The binder covers a patch of a bacterial cupin domain-containing protein where strands, loops and a helix meet, mixing hydrophobic side chains with acidic ones. Every structure here is a model, and every effect on binding is a computational judgement of the predicted interface, not a measurement.

Target sequence: MAQSSFNPDRHKWREVLGEPGLSYKVRHDYTILGYDLAAGTLDMVVRWRGDGGHCPIHRHTSTTTVLVLEGEQHLWDLHPDGTRDEPRVRRAGDYALTVGEALPHLERGGPEGGLAFFGNHSSDGLLYELLDEDLKVITTVTMELLVADWEENAAASRKTTRTCRASRGPASARCRTTTS

Starting binder, 73 residues: DESDEEDERIADELVRELRKLMYFLAFFRPSRDQREEVQRRLEEIRDQADRLPDDAYDQIDALAERLSRRLAR

Folding the sequences together gives this model.
Amino acid sequence: MAQSSFNPDRHKWREVLGEPGLSYKVRHDYTILGYDLAAGTLDMVVRWRGDGGHCPIHRHTSTTTVLVLEGEQHLWDLHPDGTRDEPRVRRAGDYALTVGEALPHLERGGPEGGLAFFGNHSSDGLLYELLDEDLKVITTVTMELLVADWEENAAASRKTTRTCRASRGPASARCRTTTS
Amino acid sequence: DESDEEDERIADELVRELRKLMYFLAFFRPSRDQREEVQRRLEEIRDQADRLPDDAYDQIDALAERLSRRLAR
């Protein structure tokens, strides 16, 4: 057993690079698998490339399930005094549930990267707070924002056959599945 | 009451727009033209917020100030 049957080539990815000048490297990709904004549900996959790239510093405010599909997920909790905990490492097959009130954290893949499924659930549509290096809130990321960003920018920047007609009407953008 | 509901609806929309603009600036290294467009939308948001009750105005002004500072970087 061991390897995920998830096929990255069947998905549209949004690359996240972060601002220039950070003291740490930001680079990862995400793809949305499916969502229902009215029900407060959004499923996605995050991909790390093994290049030392992190997700930007953030703190989850929603209920989040994680299942590591391939490689490793490395996490460091961050404290207001500038210290951080020893890393937690999750490997392929590992499951975790976070029920809100998480500490801010750094997050990246292992040396060979990683793929992780994230199941997000939120009654108010809020997902996480994006933080700067002083752990102050830059902005709040919502399900609606994340879906809109992915739909708009994956279609604009990829050579795959186009995304669905996501902008054709309000109802068609509320819920869809993006897996093949 | 319908005026209060309309004001609340407008305030919610402005908050959503400000969060989206901040997310865009933080992750995607906008061009000069894109930054100018964000600046124009910020000015429009401030004009709309000026017509709202003090509580809604204060909330939106705090977010708009954060966006303004980030645009200046």

Each variant is compared with the parent, the best design so far. All changes are in the binder.

## Variant 1

What does L21->Y do in the first helix?

Result: It is predicted to be damaging. L21 has no regular target contact and the variant cannot be placed reliably, so contacts offer no explanation.

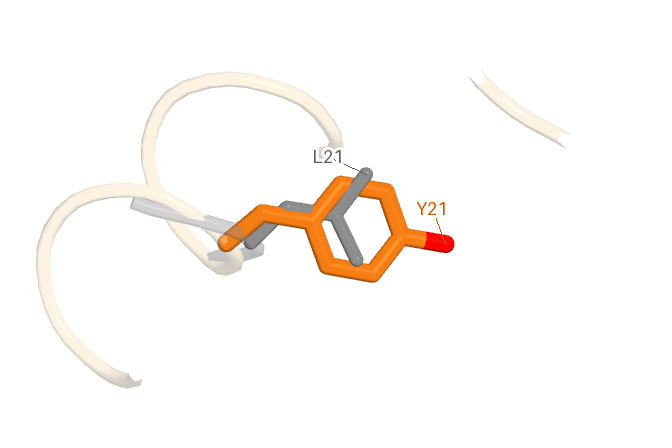
L21->Y overlaid on the parent's pose, old side chain gray and new orange, with no target residue (blue in other close-ups) near enough to draw. Only one of the repeated predictions is pictured each time, with dashes for its possible hydrogen bonds; the text follows the consensus of the predictions, so the two can differ.

## Variant 2

How do F28->R, R29->L, R70->E and R73->N fare together?

Result: Computed binding goes down, and the placement is uncertain. The parent's R70 and R73 form salt bridges with target E19. Removing both charges and adding an acid may hurt, though no change is isolated.

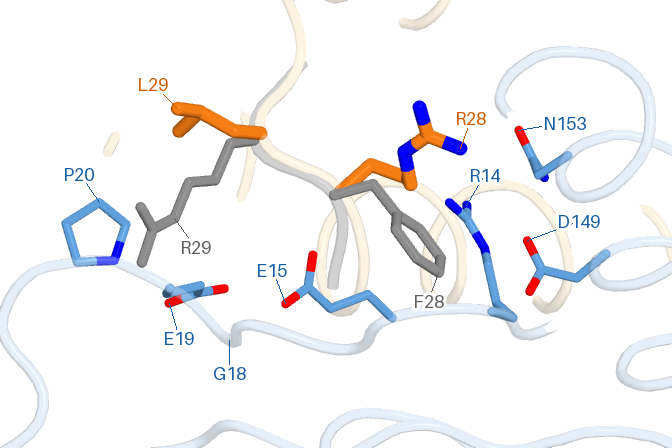
F28->R and R29->L overlaid on the parent's pose, near target R14, G18, P20 and D149.

## Variant 3

Can R29->K substitute in the loop after the first helix?

Result: The variant is inferior by the score and has no dependable pose. R29 hydrogen-bonds to the backbone of target G18 and touches P20. Lysine keeps the charge, so arginine's reach or hydrogen-bonding geometry probably matters.

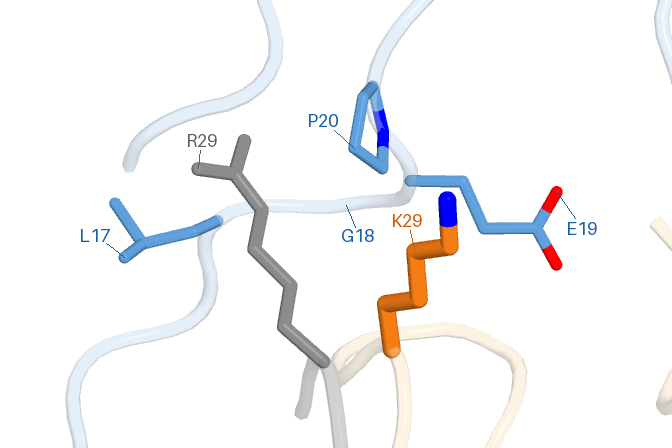
R29->K overlaid on the parent's pose, beside target L17 through P20.

## Variant 4

What follows from F27->E at the end of the first helix?

Result: The modelled interface deteriorates, with no trustworthy pose. F27 rests against target V16, P56 and L130, hydrophobic neighbors that would probably accommodate a charge poorly.

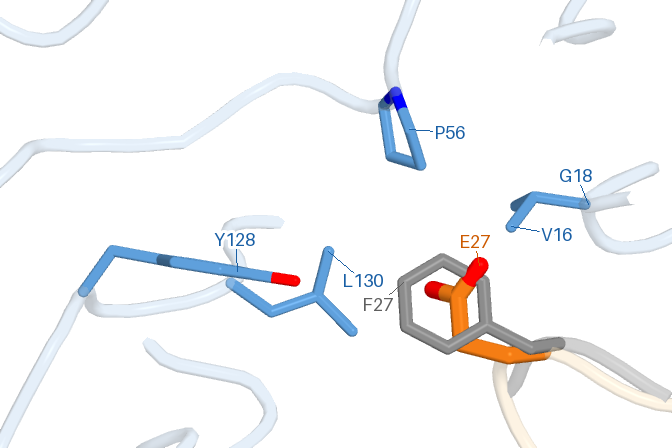
F27->E overlaid on the parent's pose, near target V16, P56 and L130.

## Variant 5

What about F24->D in the same helix?

Result: Computed binding goes up, making this the parent. F24 had no consistent contact, while D24 lies near the like charge of target D149, which hardly explains a gain. The benefit may be indirect: binder Y23 now hydrogen-bonds to D149, and binder K20 reaches target L145.

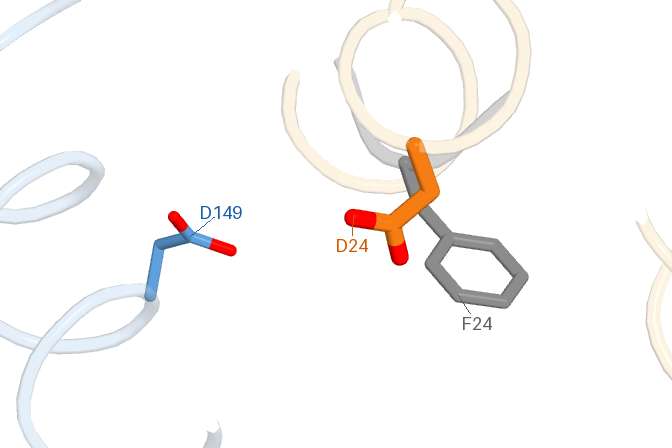
F24->D beside target D149.

## Variant 6

How does the first helix take R19->V, K20->E, M22->F and Y23->W?

Result: The set is predicted to be severely damaging, and its position is unresolved. The original residues line target I138 through V141, L145 and D149. Larger rings might crowd this surface and E20 might repel D149, but the effects cannot be separated.

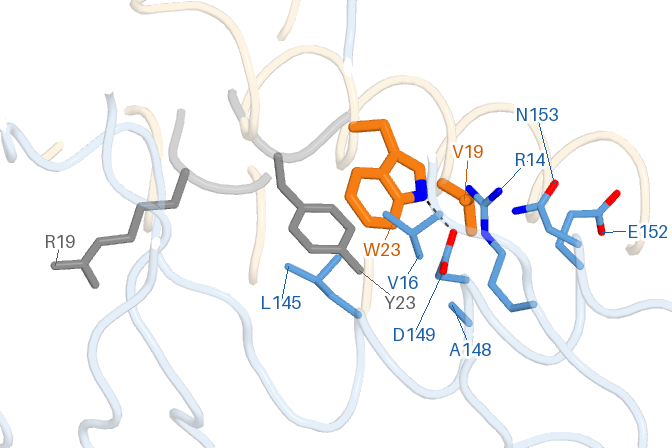
Y23->W and R19->V, with target R14, L145, D149 and E152.

## Variant 7

What comes of D24->S, A26->S, R66->N and R70->Y?

Result: Computed binding drops sharply, leaving no credible pose. In the parent, R66 hydrogen-bonds to the backbone of target V137 and R70 pairs with target E19. Losing that salt bridge is one plausible cause.

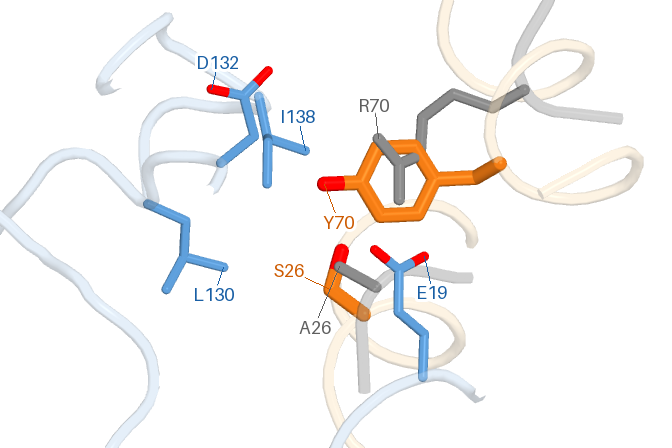
R70->Y and A26->S, with target E19, L130, D132 and I138.

## Variant 8

What does F27->H do?

Result: The modelled interface improves greatly, and this becomes the parent. Phenylalanine's contacts with target V16, P56 and L130 give way to a hydrogen bond to the backbone of target L17. Histidine may suit this spot as a usually neutral ring that can bond to exposed backbone. Binder A26 also gains contact with target I138.

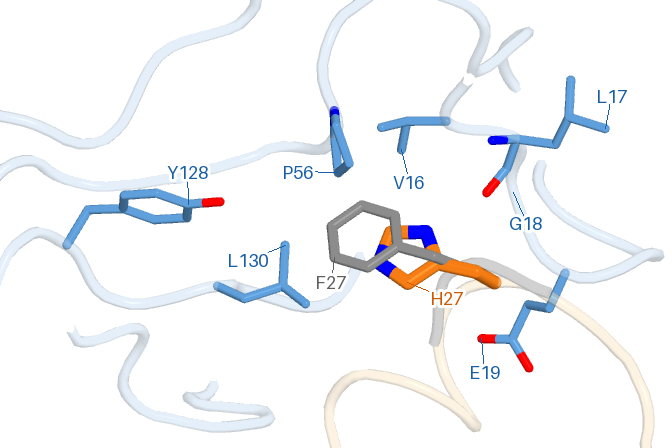
F27->H among target V16, L17, G18, P56 and L130.

## Variant 9

How do R19->G, K20->I, H27->I and R29->L compare?

Result: They are far inferior by the score, and the binder cannot be confidently located. H27's bond to target L17 and K20's salt bridge with target E152 become impossible, and glycine may weaken the helix. Any of these could contribute.

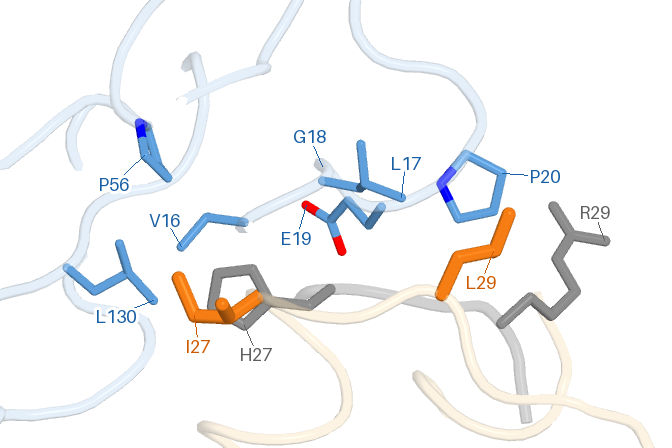
H27->I and R29->L, with target V16 through P20, P56 and L130.

## Variant 10

What does L21->Y do in the current parent?

Result: Computed binding falls. Neither side chain keeps contact with the target, suggesting an indirect effect. Binder H27 gains contact with target L130, but binder R16 loses its salt bridge to target E144, and binder K20 leaves target L145.

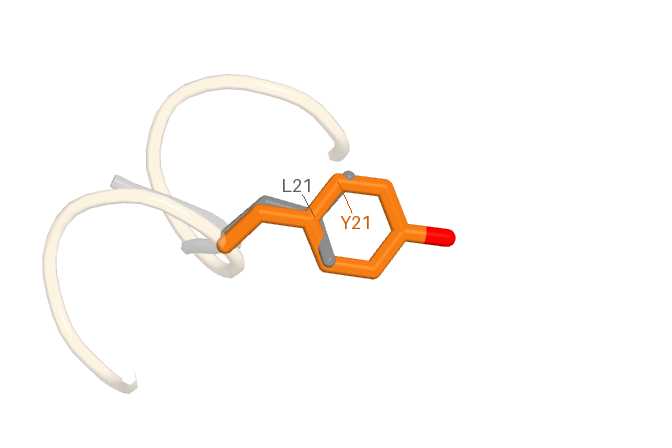
L21->Y, with no target residue close enough to draw.

## Variant 11

What happens with E17->S, K20->A, Y23->F and A26->V in the first helix?

Result: The combination is predicted to be advantageous and is carried forward. F23 gives up tyrosine's hydrogen bond to target D149 but adds L146 to its hydrophobic neighbors V141 and L145, which may favor a plain ring. V26 leans on target E19, A20 only grazes target L145, and S17 stays clear. Binder H27 trades its side-chain bond to target L17 for backbone bonds with L17 and G18. The credit cannot be divided.

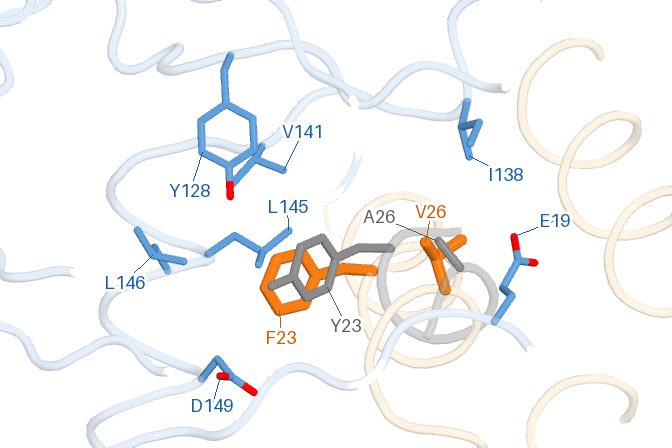
Y23->F and A26->V, with target E19, V141, L145, L146 and D149.

## Variant 12

How do L21->Y, Q34->D and R66->N fare together?

Result: The variant is superior by the score and becomes the parent. In the third helix, R66 only brushed target V137 and I138, whereas the shorter N66 nestles against I138 and hydrogen-bonds to its backbone. Binder V26 and H27 also reach target P56. Y21 and D34 make no lasting contact, so N66 is a plausible but unproven source of the gain.

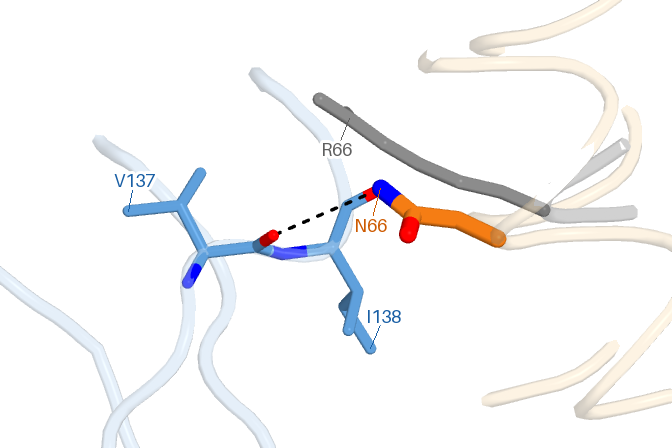
R66->N beside target V137 and I138.

## Variant 13

What is the effect of R19->N in the first helix?

Result: The modelled interface deteriorates. Arginine's contact with target T140 is replaced by a hydrogen bond to T139, but the binder shifts and its N66 loses hold of target I138. The new bond apparently fails to compensate.

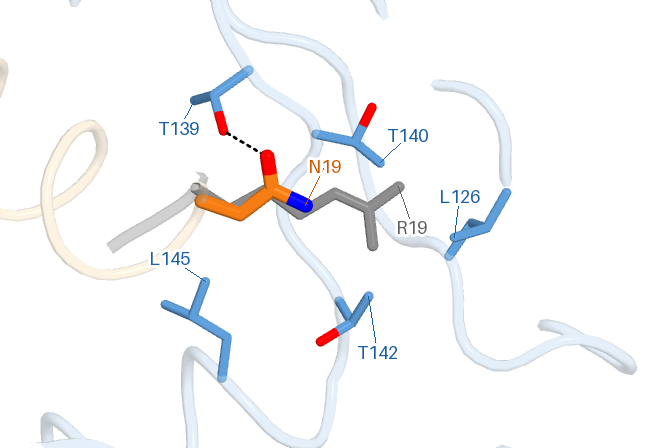
R19->N near target T139, T140 and T142.

## Variant 14

What about F23->L, L25->F, V26->T and R29->I?

Result: Computed binding goes down steeply, and the binder moves. L23 misses target V141 and L146, T26 loses target P56, and I29 loses the bond to target G18. F25, like leucine, only skims target E19. The damage may be spread across several sites.

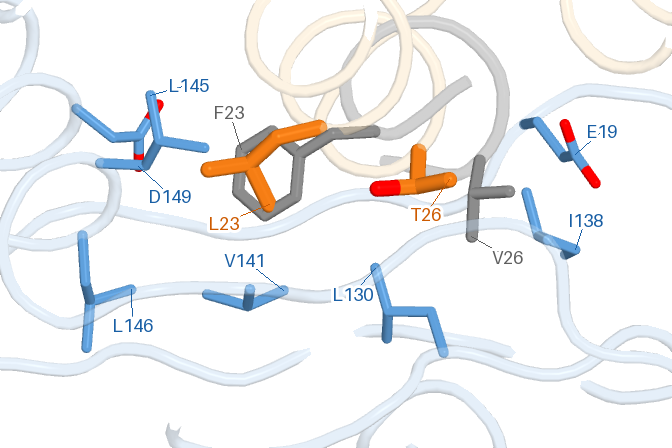
F23->L and V26->T, with target E19, L130, V141, L145 and L146.

## Variant 15

What do E13->R, R35->K and L63->Y bring?

Result: They are predicted to be damaging. Positions 13 and 35 remain out of contact. In the third helix, Y63 hydrogen-bonds to target T139, which leucine scarcely reached. However, the pose moves, costing binder N66 its bond to target I138 and binder V26 and H27 their contact with target P56.

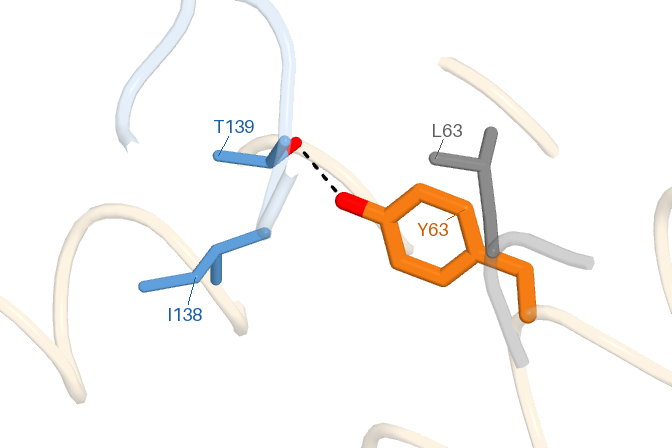
L63->Y beside target I138 and T139.

## What the target wants

Variant 12 is the best design, with a confidently modelled interface and far better computed binding than the start. It carries E17->S, K20->A, L21->Y, Y23->F, F24->D, A26->V, H27 from F27->H, Q34->D and R66->N.

Final binder: DESDEEDERIADELVRSLRAYMFDLVHFRPSRDDREEVQRRLEEIRDQADRLPDDAYDQIDALAENLSRRLAR

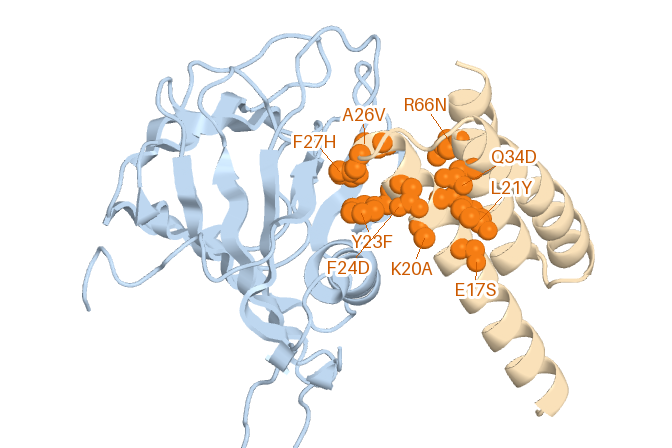
The final complex, target pale blue and binder pale orange, with side chains that differ from the start as orange spheres.

The predictions favor hydrophobic cover from binder M22 on target I138 and T139, F23 on V141, L145 and L146, V26 on P56 and L130, and F28 on R14 through V16. They also favor polar groups near exposed target backbone: binder H27 beside L17 and G18, R29 at G18, and N66 at I138. Binder R70 and R73 supply positive charge for target E19, and binder R19 rests on target T140.

Single changes support histidine at 27, arginine at 19 and 29, and aspartate over phenylalanine at 24. The other preferences rest on contacts and combined changes. The predictions disfavor glutamate at 27, tyrosine introduced alone at 21, combinations that strip the arginines facing target E19, and new hydrogen bonds to target T139 that come at the expense of the hold on I138.